Shaping a minibinder against a methyltransferase sheet

The surface this binder covered was a stretch of beta strands and neighbouring loops on a methyltransferase from a Chloroflexota bacterium. It offered a hydrophobic patch, flanking glutamates and a strand with backbone groups available for hydrogen bonding.

The target sequence: MGKILFPYPLYTDSRVISFYDKINLPRLLDYDQISLLTTSTSKTLVIGSNNTVFVESLKKAFSELIVIDEIADLHYQTDKFSLIIFSDFSFMNILDAEDQREAFRILLEKLEHNGEIILNLELFNGDKFLEDPSISSFVCQTEIDDEIFMFFTRQEYDYFSQILYQNFTLEILNLSGELKNTLKFDQEVRYTFLPEIKHLFKLVGLEIKQIYSSFDGSQLLENSDEAVFILGK

The starting minibinder, 87 residues long: MIYVKIERQPDGTVSVDLYLPPGVSIDDDDVEALREEAAERDVTIQDAARMVQALLYPYGYKDFGQPTPKQAAEDAAEYERRERRAR

Backbone model:
């Protein structure tokens, strides 16, 4: 409860963007270290980023960077890439398992011979599935420009299709505690299990070169809530 | 950052727990009074969050929320390092 480990919101309201960037800043700065996890340094593709902090971090690490919002935009790219990065959990935005397989088929055609794919996933355990979807959970409060932002979430799991429905509420108050605005936005992600995703990689012809628990290169442990994959042919 | 757990309990009440990093001082009586008020009937998660904001604002603490497990572990390790150096 209270985790903000899912893809950057597609909602473009500047206040939502400012809030997300502020509360996630420590984690977003870890992307400065992504170049330490790969030897690929030429043409780089980023999929799913609309966060300027994240893109700015990658521009410092990689001199030739192309950013697309979704894999469908790749139809207009004729180039091959030495590195393909799914930004900040964006692989989880692919909601159907067949689409996940097709995504890798397309990406492997655009990946250079010795190229790598980097992605991160949130890891789920049984305790998360016990959450009551009728109850909102408090996440955090922060102040931005003399306004108070309070963030609440509600989550509902579809165990058959493995879809997580997230309802986000951002309440904006003045300093006297008066509610001035309520912003609501929703996300849907496909959650996967570690053995499941390893089978997918093997099925599509990808080898796992490394798994970390964070972009800072930390070791994956049994209680880790994130996995960062370095994949190759 | 001040870490706060605000949880609805099985009996329907709301519990509030504050975890204060080194160098943060808040009157224990004020914290206890907040926990008692949050446990009263019909308090919502939103009400409890506003109670915490009202408690922390006079002290100048504007940011609070639930830690991730990683953030909690990092803060605990930093706290222990500070305690060792202070001795």
């Amino acid at each position: 409860m209270g985790k903000i480990l899912f893809p950057y919101p597609l909602y473009t309201d500047s206040r939502v963007i400012s809030f997300y960037d502020k509360i996630n800043l420590p984690r977003l700065l870890d992307y400065d270290q992504i170049s330490l996890l790969t030897t690929s340094t030429s043409k780089t593709l980023v999929i799913g980023s609309n966060n300027t902090v994240f893109v700015e971090s990658l521009k410092k690490a990689f001199s030739e960077l192309i950013v697309i919002d979704e894999i469908a935009d790749l139809h207009y790219q004729t180039d091959k890439f030495s590195l393909i990065i799914f930004s900040d959990f964006s692989f989880m935005n692919i909601l159907d398992a067949e689409d996940q397989r097709e995504a890798f088929r397309i990406l492997l055609e655009k990946l250079e011979h010795n190229g790598e794919i980097i992605l991160n996933l949130e890891l789920f355990n049984g305790d998360k599935f016990l959450e009551d979807p009728s109850i909102s959970s408090f996440v955090c409060q922060t102040e931005i420009d003399d306004e108070i932002f309070m963030f609440f979430t509600r989550q509902e799991y579809d165990y058959f299709s493995q879809i997580l429905y997230q309802n986000f509420t951002l309440e904006i108050l003045n300093l006297s505690g008066e509610l001035k605005n309520t912003l609501k936005f929703d996300q849907e992600v496909r959650y996967t299990f570690l053995p499941e995703i390893k089978h997918l990689f093997k099925l599509v012809g990808l080898e796992i070169k490394q798994i970390y628990s964070s972009f800072d290169g930390s070791q994956l442990l049994e209680n880790s809530d994130e996995a960062v994959f370095i994949l190759g042919k | 950052m001040i870490y706060v757990k605000i949880e609805r309990q099985p009996d329907g009440t709301v519990s509030v727990d504050l975890y204060l990093p080194p160098g943060v001082s808040i009157d224990d009586d004020d914290v206890e009074a907040l926990r008692e008020e949050a446990a009263e009937r019909d308090v919502t998660i939103q009400d409890a969050a506003r109670m915490v904001q009202a408690l922390l604002y006079p002290y100048g603490y504007k940011d609070f929320g639930q830690p991730t497990p990683k953030q909690a572990a990092e803060d605990a390790a930093e706290y222990e390092r500070r305690e060792r150096r202070a001795r």

The binder's second helix lay across the target's Phe138, Met150 and Phe152, while a binder loop, residues 62 to 66, ran alongside target residues 138 to 143. Each variant made one substitution in the running best and was compared with it. Nothing was measured in a lab: all structures and outcomes here were computed.

The first variant changed the binder's phenylalanine 64 to glycine. This loop residue had rested against the target's Phe138 and Gln141 and shared a backbone hydrogen bond with the latter. With glycine, the modelled complex seemed more loosely bound. That bond survived, but the side-chain packing vanished, as did the backbone bond from the binder's Lys62 to Gln141. The ring's fit probably helped seat the loop.

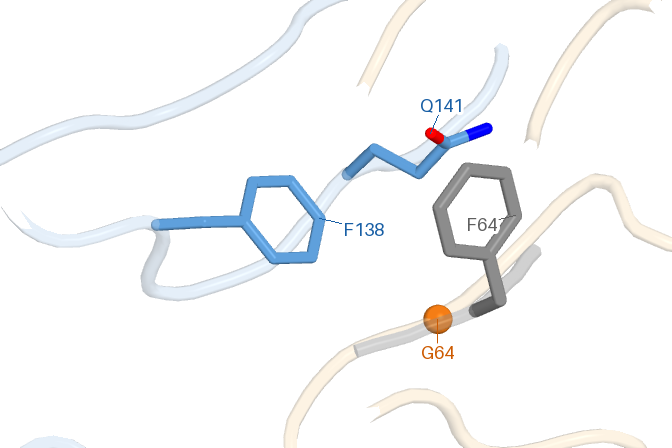
Phenylalanine 64 to glycine beside the target's Phe138 and Gln141, with the old side chain gray, the new one orange and target residues blue. Throughout, dashed lines are the polar contacts of just the one model drawn; some don't hold up in repeat predictions, and the text doesn't count them.

Next door, aspartate 63 went to serine. The aspartate had touched and hydrogen bonded to the target's Thr142, and also bonded to the backbone of Glu143. Predicted affinity turned out lower. Serine held on to Thr142 but lost Glu143, and a new bond from the binder's Gln66 to the backbone of the target's Phe138 did not compensate. The site may prefer a carboxylate, a strong hydrogen bond acceptor.

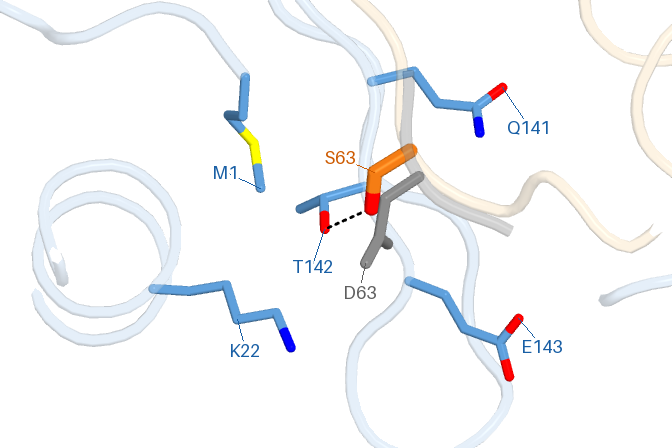
Aspartate 63 to serine, with the target's Thr142 and Glu143.

In the same loop, glycine 65 became valine. The glycine had only grazed the target's Phe138, Val139 and Cys140. The model suggested that this probably improved binding, and the variant became the running best. Valine packed against the target's Met1 and Cys140, while the binder's Asp63 and Gln66 gained contacts with Met1 and Phe138, respectively. A branched hydrophobic side chain likely filled unused space and steadied the loop.

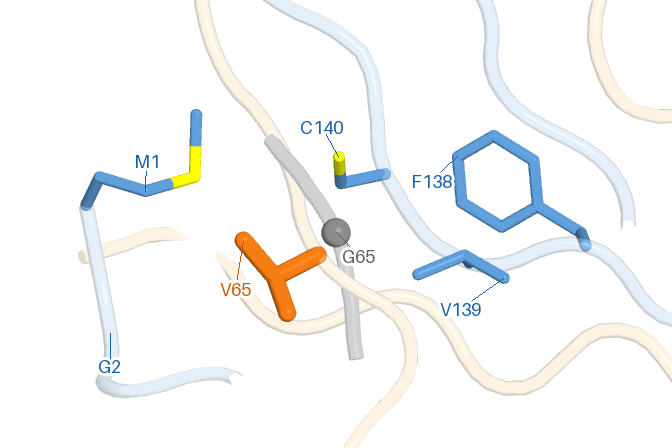
Glycine 65 to valine among the target's Met1, Phe138, Val139 and Cys140.

On the second helix, isoleucine 45 was changed to glutamine. The isoleucine had leaned on the target's Phe138 and Phe152. With glutamine, the computed complex seemed less tightly bound. The amide hydrogen bonded to the backbone of the target's Ser136 and Phe138, but the packing on both rings was gone. Bonds that water could also supply were apparently a poor trade for hydrophobic burial.

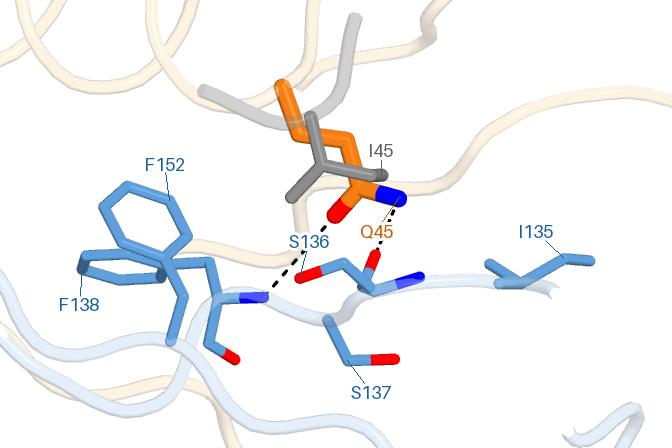
Isoleucine 45 to glutamine near the target's Ser136, Phe138 and Phe152.

Another variant took aspartate 63 to asparagine. By now the aspartate touched the target's Met1 as well as Thr142 and the Glu143 backbone. Affinity came out lower in the prediction. Asparagine kept both hydrogen bonds and lost only the Met1 contact. Since it has nearly the same shape, this result and the serine one together suggested that the negative charge mattered.

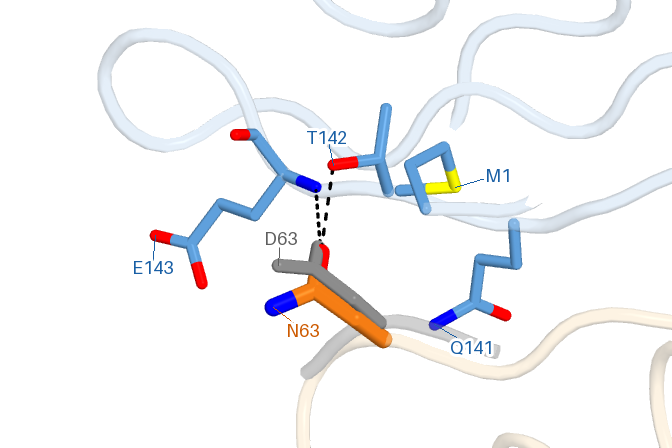
Aspartate 63 to asparagine, with the target's Met1, Thr142 and Glu143.

Phenylalanine 64, lying against the target's Phe138 and Gln141, was then changed to tryptophan. By the model's account, this probably impaired binding severely. Tryptophan touched the same residues and kept the backbone bond, so the contacts did not explain the drop. The larger ring may have fitted awkwardly into a space suited to phenylalanine.

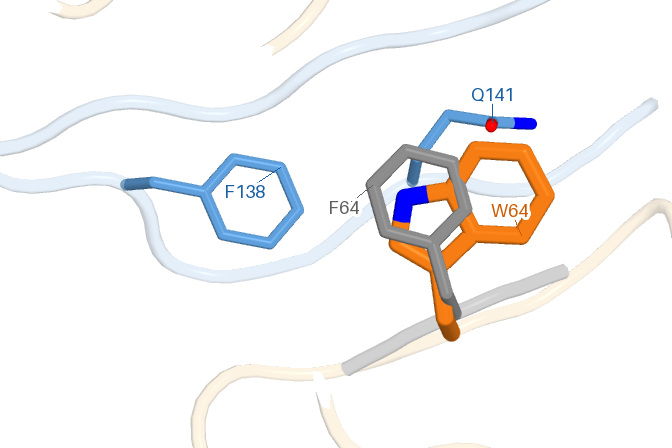
Phenylalanine 64 to tryptophan against the target's Phe138 and Gln141.

Back on the helix, glutamine 53 became valine. The glutamine had stretched across the target's Gln141, Ile148 and Met150. With valine, the modelled complex seemed far more loosely bound. All three contacts remained, leaving the cause unclear. Valine is shorter and branches close to the backbone, which helices tolerate poorly, so reach or helix stability may have suffered.

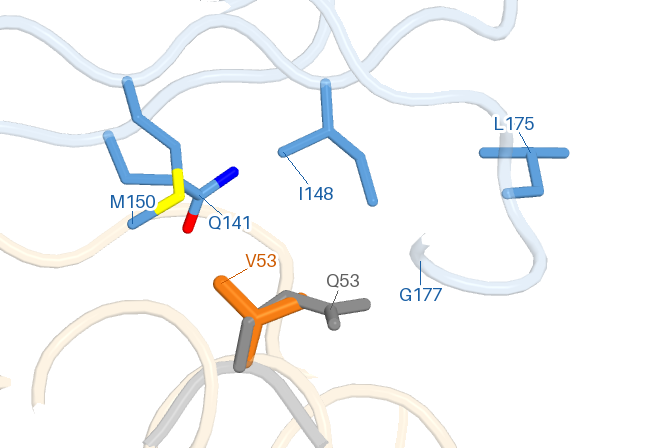
Glutamine 53 to valine near the target's Gln141, Ile148 and Met150.

One turn further along, tyrosine 57 went to arginine. The tyrosine had rested on the target's Leu175. Predicted affinity turned out higher, and this variant took over as the running best. Arginine left Leu175 and formed a salt bridge with the target's Glu143, while the binder's Lys62 lost its own bridge to that glutamate. With one bridge merely replacing another, the gain may have come from putting a flexible polar residue in place of a bulky ring.

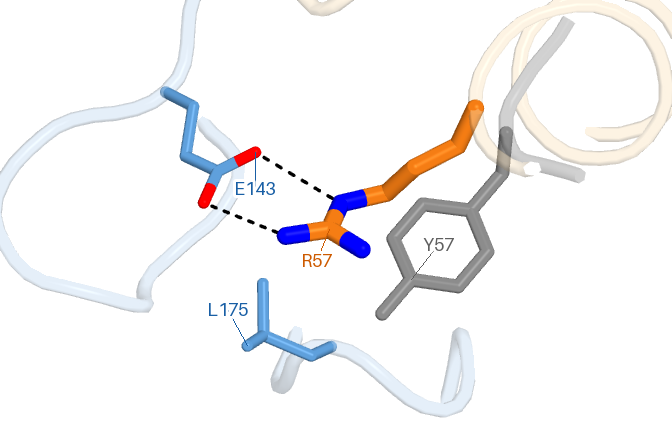
Tyrosine 57 to arginine, with the target's Glu143 and Leu175.

The following substitution was arginine 57 to asparagine, at the residue now paired with the target's Glu143. According to the model, it probably made little difference to binding, and arginine stayed. Asparagine hydrogen bonded to the backbone of the target's Leu175 instead. The binder's Gln66 gained a bond to the Phe138 backbone but stopped packing on Val139, and its Gln53 slipped off Ile148. The salt bridge thus looked dispensable, with either polar residue serving.

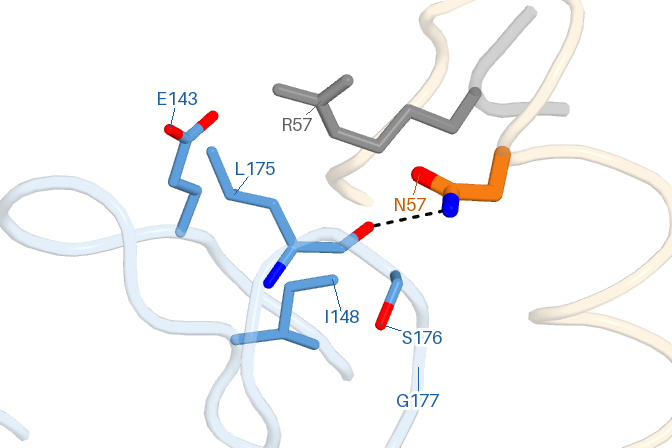
Arginine 57 to asparagine near the target's Glu143, Ile148 and Leu175.

In the loop, glutamine 66 was changed to isoleucine. The glutamine had touched the target's Phe138 and Val139 and paired with the Val139 backbone. With isoleucine, the computed complex seemed much more loosely bound. The same contacts persisted and offered no explanation. Possibly the branched side chain strained the loop, or the position needed a polar tip.

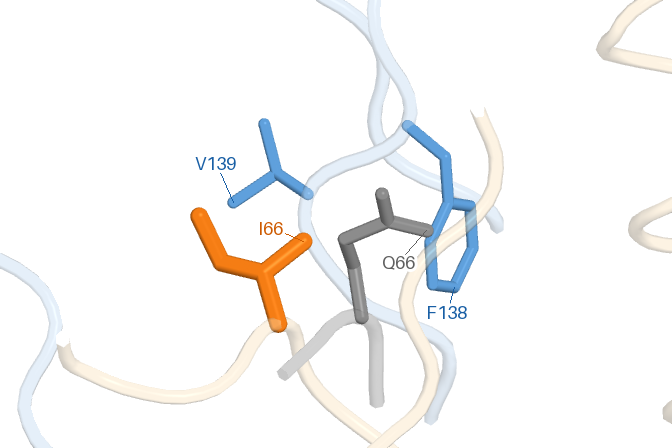
Glutamine 66 to isoleucine beside the target's Phe138 and Val139.

Phenylalanine 64, still covering the target's Phe138 and Gln141, was next changed to valine. Affinity was predicted to be lower. Valine kept those contacts, but the binder's Lys62 and Asp63 lost their hydrogen bonds to the target's Gln141 and Glu143, and its Gln66 no longer packed on Val139. With glycine, tryptophan and valine all faring worse, phenylalanine appeared to have the size and shape this loop needed.

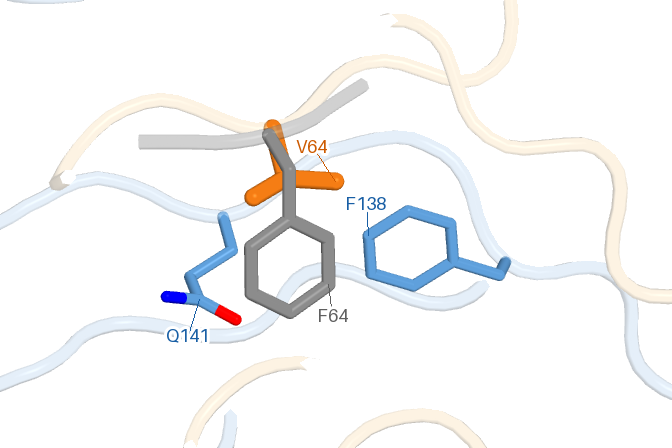
Phenylalanine 64 to valine against the target's Phe138 and Gln141.

On the binder's first strand, isoleucine 6 became tyrosine. The isoleucine had been one of several side chains around the target's Phe138. The prediction was that this probably impaired binding greatly. Tyrosine still reached Phe138, but the binder's Ile45 lost touch with that ring, its Val65 with Cys140, and its Asp63 with the Glu143 backbone. A different shape here likely disturbed a closely fitted cluster.

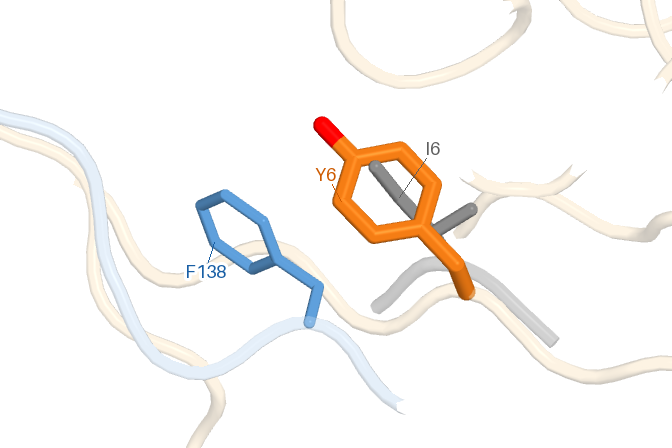
Isoleucine 6 to tyrosine next to the target's Phe138.

In the second helix, alanine 49 went to glycine. Its methyl group had sat against the target's Phe138 and Phe152. With glycine, the modelled complex seemed far less tightly bound. Both contacts disappeared, leaving only a faint brush with the target's Met150. The methyl probably plugged a small hollow, and glycine may also have loosened the helix.

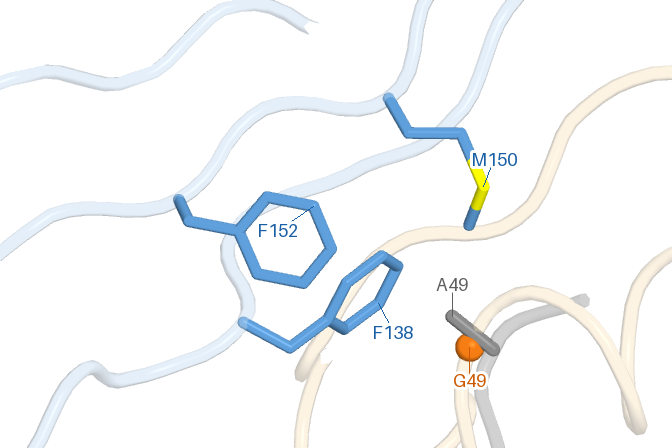
Alanine 49 to glycine over the target's Phe138, Met150 and Phe152.

The same alanine 49, tucked against those two target phenylalanines, was also changed to lysine. Computed affinity turned out far lower. The model could not place this binder with confidence, so no new contacts could be trusted. A long, charged side chain presumably had no room in a hydrophobic hollow that a single methyl filled.

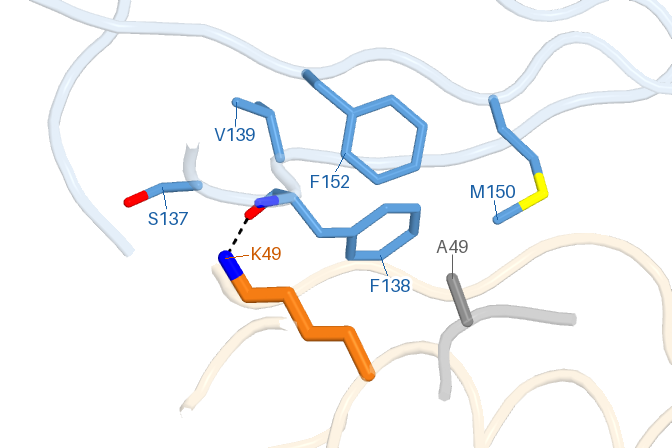
Alanine 49 to lysine, with the target's Phe138, Met150 and Phe152.

On the third helix, aspartate 75 became leucine. The aspartate had made no consistent contact with the target. The model indicated that this probably improved binding, making it the running best. Leucine made no consistent contact either, and the binder's Arg50 stopped touching the target's Leu173, so the interface did not explain the gain. Leucine may have stabilised the helix, or removing a negative charge may have helped near an acidic target.

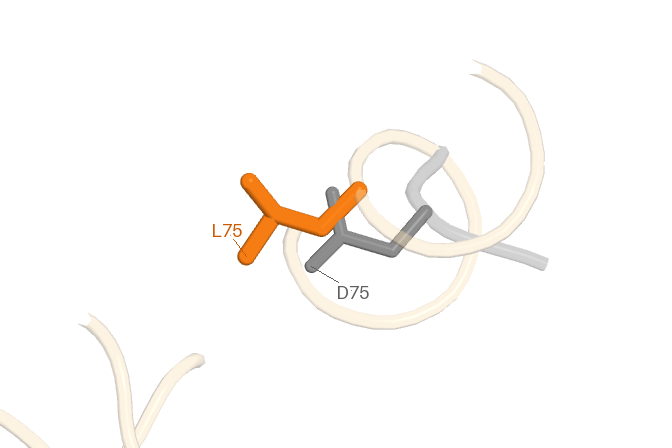
Aspartate 75 to leucine, with no target residue close enough to draw.

Isoleucine 6, the strand residue touching the target's Phe138, was then changed to proline. With proline, the predicted complex seemed more loosely bound. The Phe138 contact remained, so the cause was not evident. Proline lacks a backbone amide hydrogen and suits strands poorly, and like tyrosine it may have failed to reproduce isoleucine's fit.

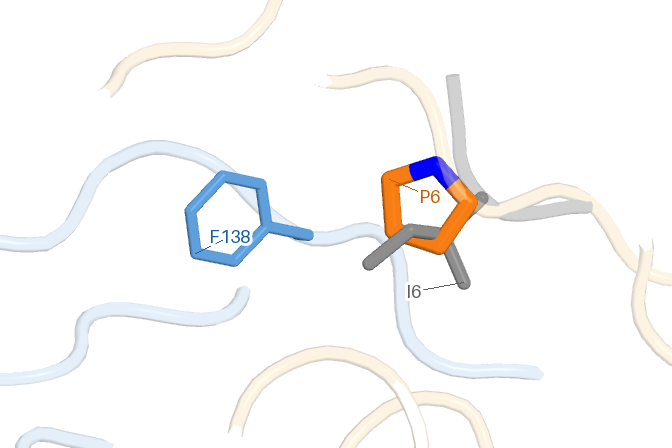
Isoleucine 6 to proline next to the target's Phe138.

On the second helix, arginine 50 went to isoleucine. The arginine had lain on the target's Met150 and formed a salt bridge with Glu171. Modelled affinity turned out much lower. Isoleucine touched the target's Met150, Leu173 and Gly177, but the bridge was gone, and the binder's Ala49 and Gln53 lost Phe152 and Met150, respectively. The charge pair had likely helped hold the helix in position.

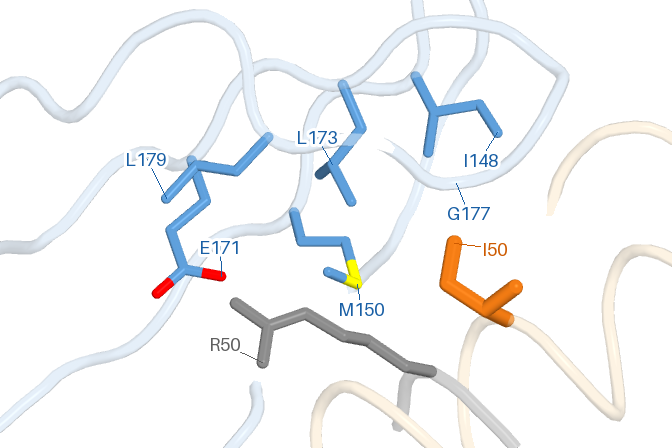
Arginine 50 to isoleucine among the target's Met150, Glu171, Leu173 and Gly177.

In the loop, valine 65 was changed to isoleucine. The valine had nestled against the target's Met1 and Cys140. In the model this probably made no real difference to binding, and valine stayed. Isoleucine touched the same two residues, suggesting that either branched side chain filled the space adequately.

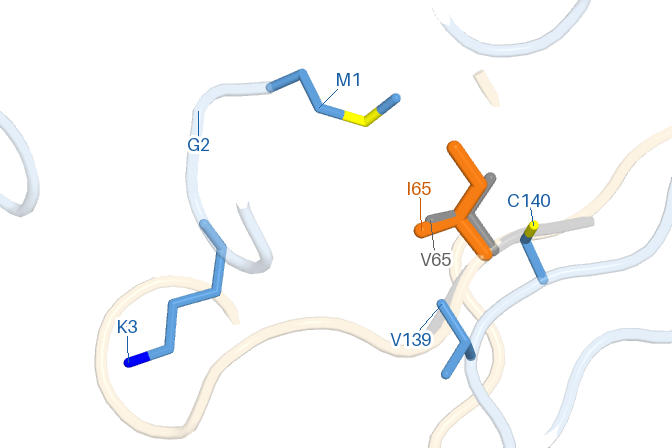
Valine 65 to isoleucine beside the target's Met1 and Cys140.

The best design overall carried three substitutions: glycine 65 to valine, tyrosine 57 to arginine and aspartate 75 to leucine. It was predicted to bind far better than the starting design, with a confidently modelled interface.

Its sequence: MIYVKIERQPDGTVSVDLYLPPGVSIDDDDVEALREEAAERDVTIQDAARMVQALLRPYGYKDFVQPTPKQAAELAAEYERRERRAR

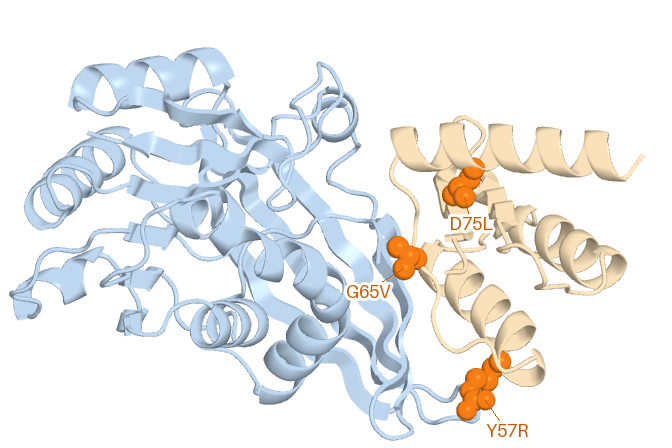
The final complex, with the target pale blue, the binder pale orange and side chains that differ from the start as orange spheres.

For this target, the predictions favored a closely fitted hydrophobic cluster on Phe138 and Phe152, supplied by the binder's Ile6, Ile45, Ala49 and Phe64. They also favored a loop paired with the backbone of the target's Val139 and Gln141, carrying aspartate at 63 for the target's Thr142 and Glu143, valine or isoleucine at 65 for its Met1 and Cys140, and glutamine at 66.

Along the binder's helix, they favored Arg50 opposite the target's Glu171, Gln53 across its Gln141, Ile148 and Met150, and a polar residue, arginine or asparagine, at 57. Leucine at binder position 75 helped without steadily touching the target. The changes to avoid, by these predictions, were enlarging or shrinking the binder side chains around the target's Phe138, making position 45 polar, putting proline at 6, removing the charges at 50 and 63, and replacing the glutamines at 53 and 66 with branched hydrophobic residues.